Q: The target is the ribosomal silencing factor RsfS from Pseudomonadota: MTSEQLKDFVVKLLDEKKATNIHVIDVRGKSALTDFMVIASGTSSRQVSSLAEILQTSLHKEKIRALSLEGRSEGEWVLMDLNDVIVHLFKPEIRDHYNLETLWAEGEKSISAQRGLPSTLTP

The starting design is a minibinder: GPPRTFIVKGTADGDRITLEVLDENGKSLVKTESPLPDDVRKSEENTVLKLHELYDKDGDLFLVLARFRRDPVKGTWSVEAELLNRIPAPPQ

Structure prediction before any mutation:
Amino acid sequence: MTSEQLKDFVVKLLDEKKATNIHVIDVRGKSALTDFMVIASGTSSRQVSSLAEILQTSLHKEKIRALSLEGRSEGEWVLMDLNDVIVHLFKPEIRDHYNLETLWAEGEKSISAQRGLPSTLTP
Amino acid sequence: GPPRTFIVKGTADGDRITLEVLDENGKSLVKTESPLPDDVRKSEENTVLKLHELYDKDGDLFLVLARFRRDPVKGTWSVEAELLNRIPAPPQ
């Protein structure tokens, strides 16, 4: 499964399971960690935790195992690492506070020094 | 204002983890040094993703995502880090 196919699978499943405000950020060429970030909301901690479990189960059927899954028990901000895709599942108030989309939409960026000198620091 | 570029450094030296955010000129904005988190150390997985909240001297929040990787042969850890957002401190 390509990174684009994985992103599409995750988005489709989240939509089918009634996650809200599903937003994809294409970070290829910008992020050191991943190709896509998929950001979505659940209405409650219980729904956020349930969405995480559903994703994990459905991906397992496709023979894809998450590298890590954090925050499921609390259901406030779940991070699921699928390598090529990082899924962020939020309660809405937590999402509004952290506002991940603003950094990537406004042209701000980060550059990992582990991958060499930042391009903006060299003439 | 014009877009800003941040430089994010993540390093592991044995059990000591350093995360640092610098501005586009290389000036350190926030830096933390800590041991490898206990839940990462005790994990049976070779990859763990952790969120870090780093506050600078002005109270601005730098939200840093760190991916910890364990070499399955050597048992040594490395870390890659990225800035998810910078959230300005509330006005006083």
């Amino acid at each position: 499964m390509t990174s684009e196919q994985l992103k599409d699978f995750v988005v489709k499943l989240l939509d089918e399971k009634k996650a809200t405000n599903i937003h994809v950020i294409d970070v290829r060429g910008k992020s050191a960690l991943t190709d896509f970030m998929v950001i979505a909301s659940g209405t409650s901690s219980r729904q956020v935790s349930s969405l995480a479990e559903i994703l994990q189960t459905s991906l397992h059927k496709e023979k894809i195992r998450a590298l890590s899954l954090e925050g499921r028990s609390e259901g406030e901000w779940v991070l699921m690492d699928l390598n090529d895709v990082i899924v962020h599942l939020f309660k809405p108030e937590i999402r509004d506070h952290y506002n991940l989309e603003t950094l990537w939409a406004e042209g701000e960026k980060s550059i990992s020094a582990q991958r060499g000198l930042p391009s903006t620091l060299t003439p | 204002g014009p877009p800003r570029t941040f430089i994010v450094k993540g390093t592991a030296d044995g059990d000591r983890i350093t995360l640092e955010v610098l501005d586009e000129n290389g000036k350190s904005l926030v830096k933390t040094e800590s041991p490898l988190p206990d839940d990462v150390r005790k994990s049976e997985e070779n990859t763990v993703l952790k969120l870090h909240e780093l506050y600078d001297k002005d109270g601005d929040l730098f939200l840093v995502l760190a991916r910890f990787r364990r070499d399955p042969v050597k048992g040594t850890w490395s870390v890659e880090a990225e800035l998810l957002n910078r959230i300005p401190a509330p006005p006083q």

A: All structures and outcomes here are computed predictions, not laboratory measurements.

Q: How would G26→V change the binder's engagement with the target?

A: Predicted engagement stays about the same. Binder G26 sits in a loop with no steady target contact, and valine only grazes target L117, probably too lightly to matter. The starting design stays.

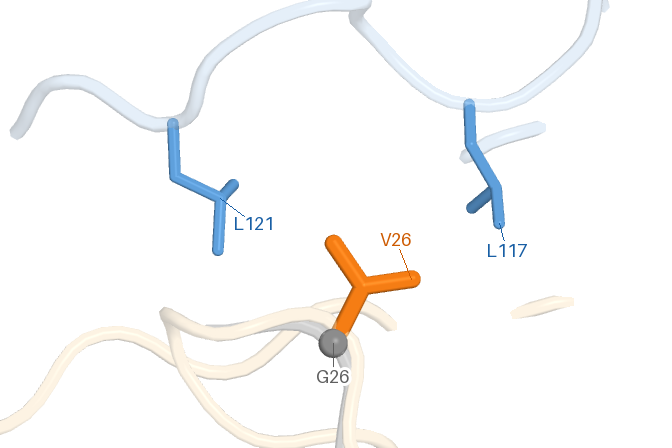
G26→V near target L117 and L121, with the old side chain gray, the new one orange and target residues blue. Only one of the repeated predictions is pictured each time, with dashes for its possible hydrogen bonds; a bond that most other predictions lack is treated as absent in the text.

Q: Does P3→Y + F6→Y weaken or strengthen the association?

A: It strengthens the predicted association, making this the best design so far. Binder position 3, in a loop, rests on target G107 with either residue. Position 6, in the first strand, keeps its backbone hydrogen bonds to target K109 and I111, and the tyrosine now packs against target L103. Binder L84 also gains a backbone hydrogen bond to target W104. The added contacts may help, but neither mutation can be credited alone.

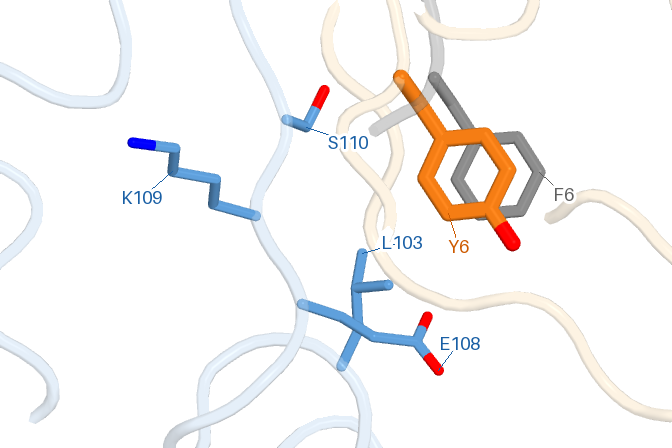
F6→Y with target L103, E108, K109 and S110.

Q: Does T47→V + E82→D reduce the binder's affinity?

A: No, predicted affinity increases, and both mutations are kept. In the binder's fourth strand, valine packs on target L67 as threonine did, and losing the hydroxyl may suit that nonpolar neighbor. In the sixth strand, the shorter aspartate keeps hydrogen bonds to target S31 and S110 and packing on S31 and L33. It trades contact with target W104 for a hydrogen bond to the A32 backbone. Either change could be responsible.

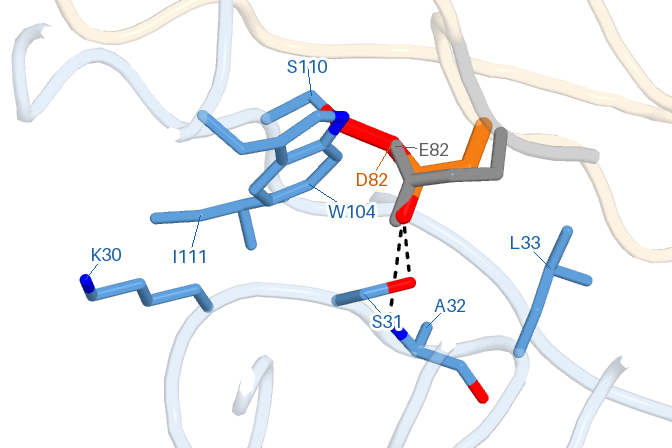
E82→D with target S31, A32, L33, W104 and S110.

Q: Can you tell me whether E80→Q + D82→E improves affinity?

A: No, predicted affinity is steady, and the best design so far stands. Binder position 80, also in the sixth strand, only brushes the target loop around L33. Glutamate at 82 regains packing on target W104 but loses the aspartate's hydrogen bonds. This hints that the previous gain did not depend on aspartate, though Q80 clouds the comparison.

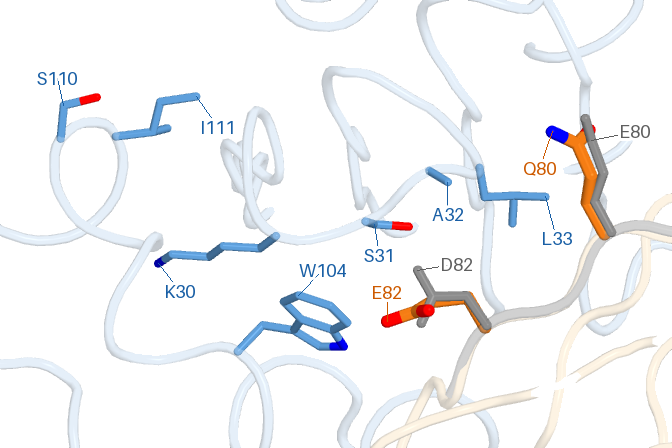
E80→Q + D82→E with target S31, A32, L33, W104 and S110.

Q: If E80→V + L84→K were the only difference from the best design so far, would binding remain the same?

A: No, predicted binding falls sharply, and the pair is dropped. Binder E80 hardly touches target L33, whereas L84, in the same strand, nestles against target W77, H88 and L100. The mutant has no reliable pose, so its contacts are unknown. Putting a charge in that largely nonpolar pocket is the likelier cause, though it is not isolated.

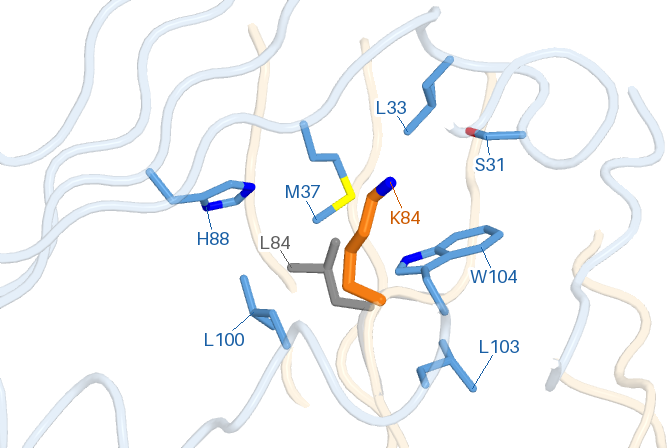
L84→K with target M37, H88, L100, L103 and W104.

Q: How would I7→V + L65→Q change engagement?

A: It weakens predicted engagement, so neither is kept. Binder position 7 loses only a faint touch on target I111. In the fifth strand, glutamine at 65 still packs on target L33 and I86 and adds a hydrogen bond to H88. However, binder L84 loses target W77 and H88, and binder D39 comes near the like-charged target E70. A polar group may unsettle this hydrophobic patch more than its hydrogen bond repays.

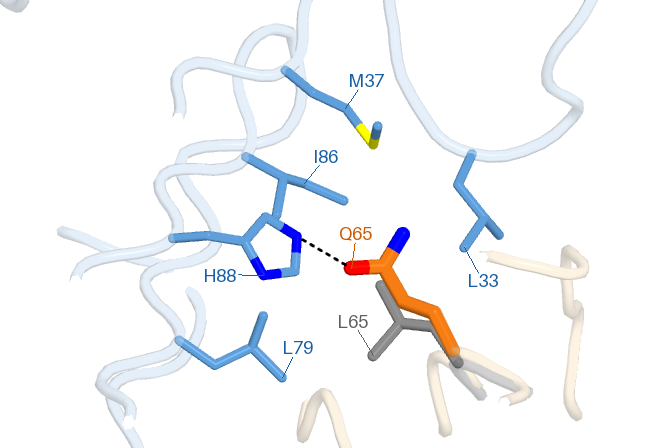
L65→Q with target L33, L79, I86 and H88, the old binder laid onto the new pose.

Q: Does L83→H weaken or strengthen the association?

A: It weakens the modelled association and is discarded. Leucine in the binder's sixth strand packs on target L103, while histidine lies against W104 instead. The pose shifts, and binder L63 loses target W77. The more polar ring seems a poor substitute for leucine against this target helix.

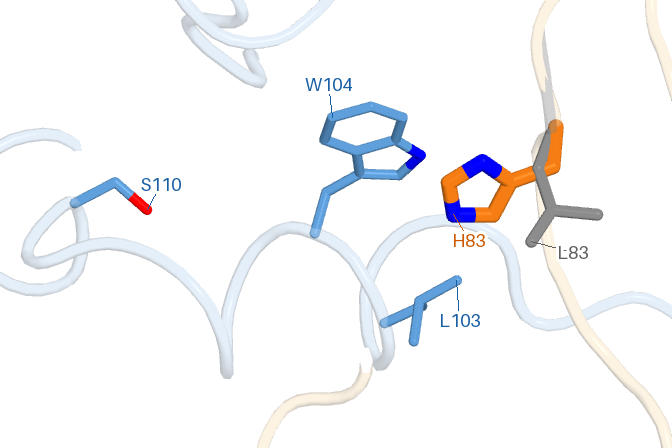
L83→H with target L103, W104 and S110.

Q: Does D13→V + D82→L reduce affinity?

A: No, predicted affinity holds about level, and the pair is not adopted. Binder position 13 loses marginal contact with target S119 and T120. Leucine at 82 replaces the aspartate's hydrogen bonds with packing on target L33, M37, W104 and Q114. The pose shifts, and the binder's first strand makes new backbone hydrogen bonds to target A113 and R115. Nonpolar packing may compensate for the lost polar contacts.

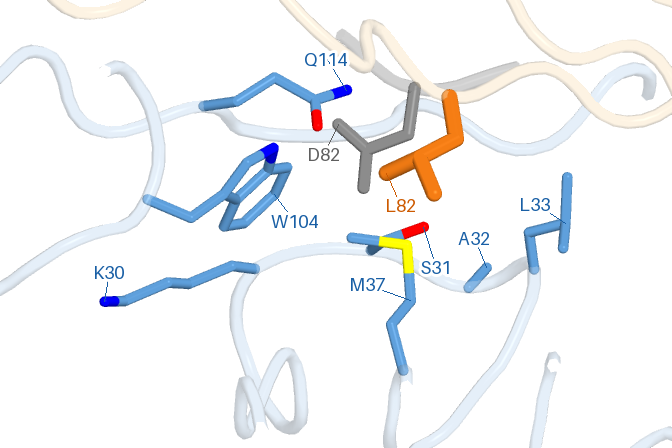
D82→L with target S31, L33, M37, W104 and Q114.

Q: Would K9→L improve affinity?

A: No, predicted affinity drops, so lysine stays. Neither residue makes steady target contact from this spot in the binder's first strand. The pose shifts, but the contacts do not explain the loss.

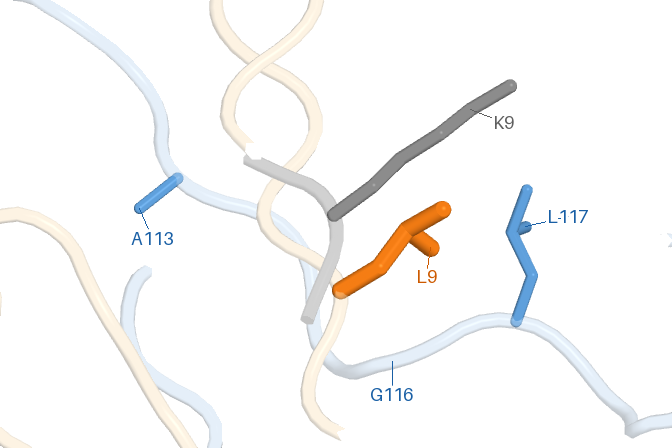
K9→L near target A113, G116 and L117.

Q: With T11→Q + A12→P as the only difference, would binding remain the same?

A: No, it is predicted to decrease, and both are set aside. In the binder's first strand, T11 packs on target S119 and A12 hydrogen-bonds to it backbone to backbone. Both contacts vanish, the pose shifts, and binder Y6 loses target L103. Proline lacks a backbone NH and fits strands poorly, so it may disrupt the pairing, though glutamine could contribute.

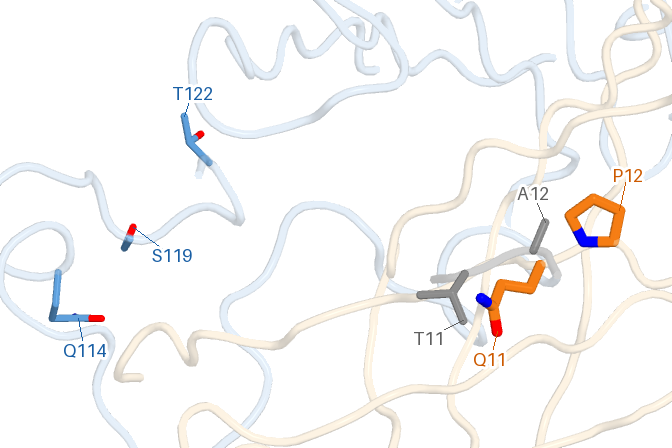
T11→Q + A12→P with target Q114, S119 and T122.

Q: What would I7→M + L65→G do to engagement?

A: It greatly weakens predicted engagement and is not carried forward. Methionine at binder position 7 makes no steady contact. Glycine at 65 gives up leucine's packing on target L33 and I86, only skimming L33. Binder L84 again loses target W77 and H88, and binder Y6 loses L103. Both replacements of L65 suggest that its nonpolar bulk supports the neighboring contacts, although each comes with a change at 7.

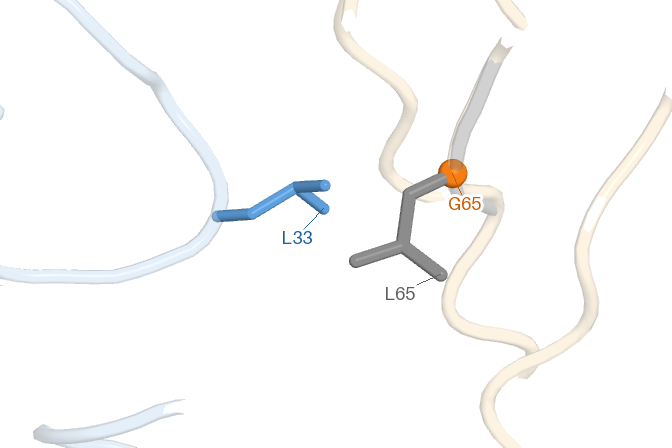
L65→G with target L33, the old binder laid onto the new pose.

Q: Does L63→A weaken or strengthen the association?

A: Neither, in the prediction, so leucine stays. In the binder's fifth strand it packs on target W77 and Y98, while alanine reaches only Y98. Binder L49 gains packing on target I86 and binder I87 on target H97, which may offset the loss.

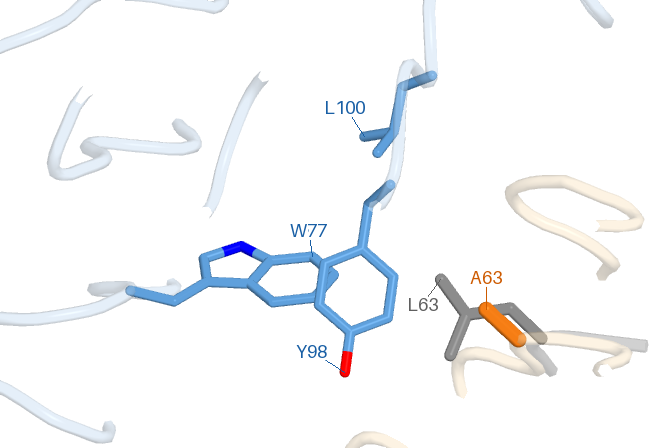
L63→A with target W77, Y98 and L100.

Q: Does L51→V reduce affinity?

A: No, predicted affinity rises, and this becomes the best design so far. Both residues pack on target W77 from the binder's fourth strand, so the contacts do not reveal why. The compact, beta-branched valine may suit the strand or fit the tryptophan better.

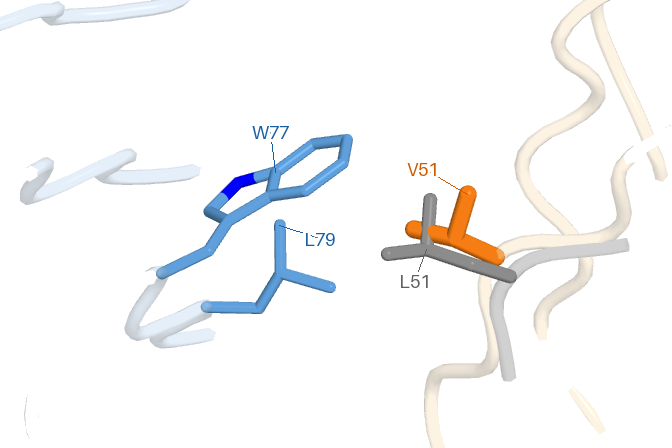
L51→V with target W77 and L79.

Q: Does Y3→H + V48→E improve affinity?

A: No, predicted affinity is about the same, and neither is kept. Binder position 3 goes from grazing target E108 to packing on E106. In the fourth strand, a light touch on target S68 and E70 gives way to a glutamate near the like-charged E70, while binder K50 gains a salt bridge to E70. Repulsion and attraction may roughly cancel.

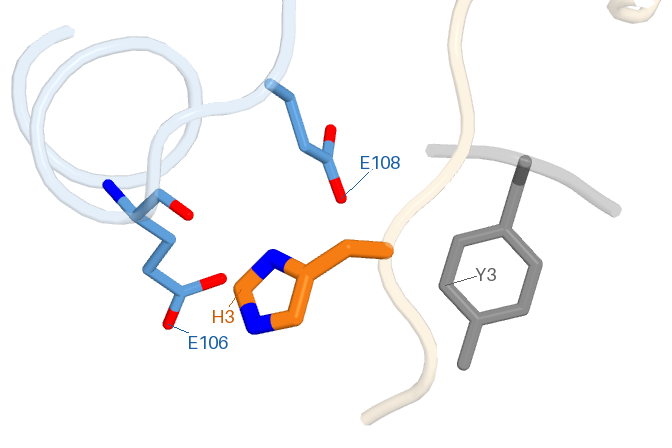
Y3→H with target E106 and E108, the old binder laid onto the new pose.

Q: If R67→S were the only difference, would binding remain the same?

A: No, predicted binding decreases, so arginine stays. From the binder's fifth strand, it forms a salt bridge with target D81, hydrogen-bonds to the target L33 backbone and packs on L33. Serine keeps only the packing, which suggests that arginine's reach and charge matter.

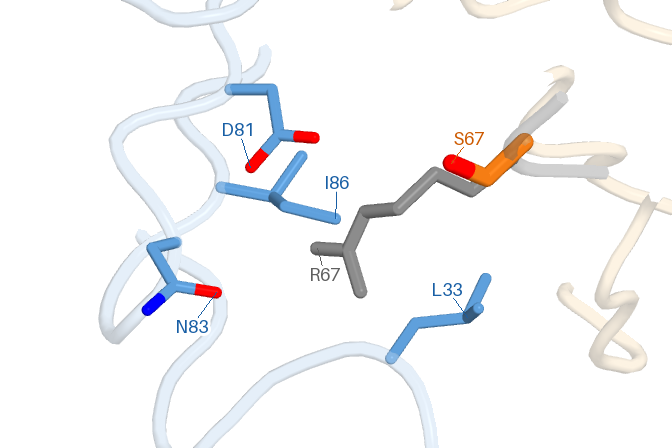
R67→S with target L33, D81, N83 and I86.

Q: How would K9→L + L84→F change engagement?

A: It weakens predicted engagement, and the pair is dropped. Binder position 9 loses a slight touch on target A113. Phenylalanine at 84 keeps target W77, H88 and L100 and also reaches M37, I39 and L103, while binder L83 loses L103. The ring may crowd its neighbor, but K9→L is unfavorable alone, so phenylalanine cannot be assigned the blame.

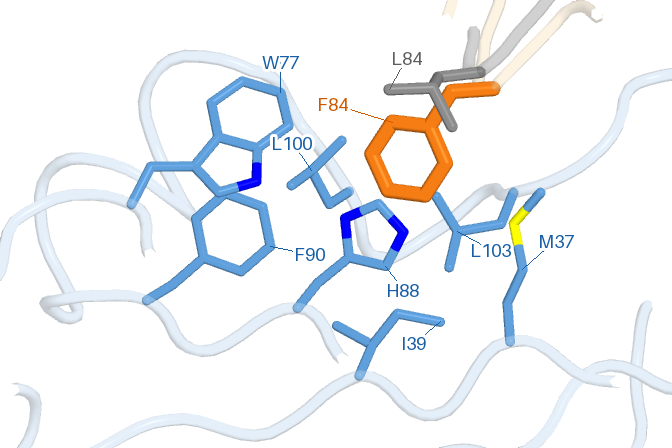
L84→F with target M37, I39, W77, H88, L100 and L103.

Q: Which design is best overall?

A: The one carrying P3→Y + F6→Y + T47→V + L51→V + E82→D. Its predicted binding is far better than the starting design's, and its interface is modelled confidently: GPYRTYIVKGTADGDRITLEVLDENGKSLVKTESPLPDDVRKSEENVVLKVHELYDKDGDLFLVLARFRRDPVKGTWSVEADLLNRIPAPPQ

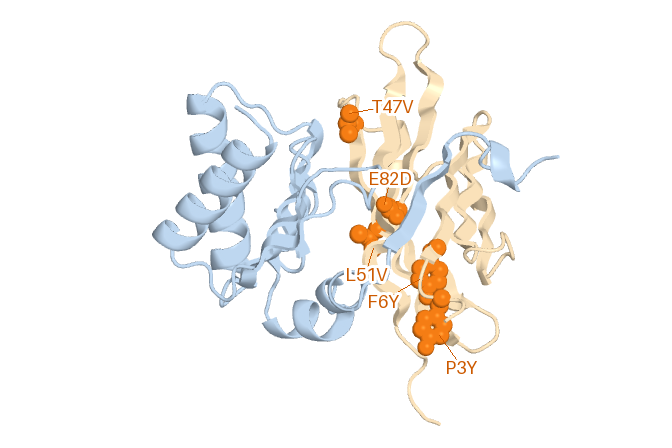
The final complex, with the target pale blue, the binder pale orange and side chains that differ from the start as orange spheres.

Q: What does this target want from a binder?

A: The predictions favor strand pairing alongside a hydrophobic core. Binder R4, Y6 and V8 pair through their backbones with target K109, I111 and A113. Binder L65 covers target L33 and L79, L83 meets target L103, and L84 sits against target W77, H88 and L100. Leucine is the best-supported choice at all three. Valine is favored at binder 51 against target W77 and, less certainly, at 47 against target L67.

Around that core, the predictions favor binder R67 for its salt bridge to target D81 and its hydrogen bond to the L33 backbone. Binder positions 3, 26, 63 and 82 appear more tolerant, with 82 accepting either an acid or leucine.

They disfavor histidine at binder 83, serine at 67 and, for unclear reasons, leucine at 9. Paired mutations also argue against a charge at 84, a polar or missing side chain at 65, and proline at 12 in the pairing strand.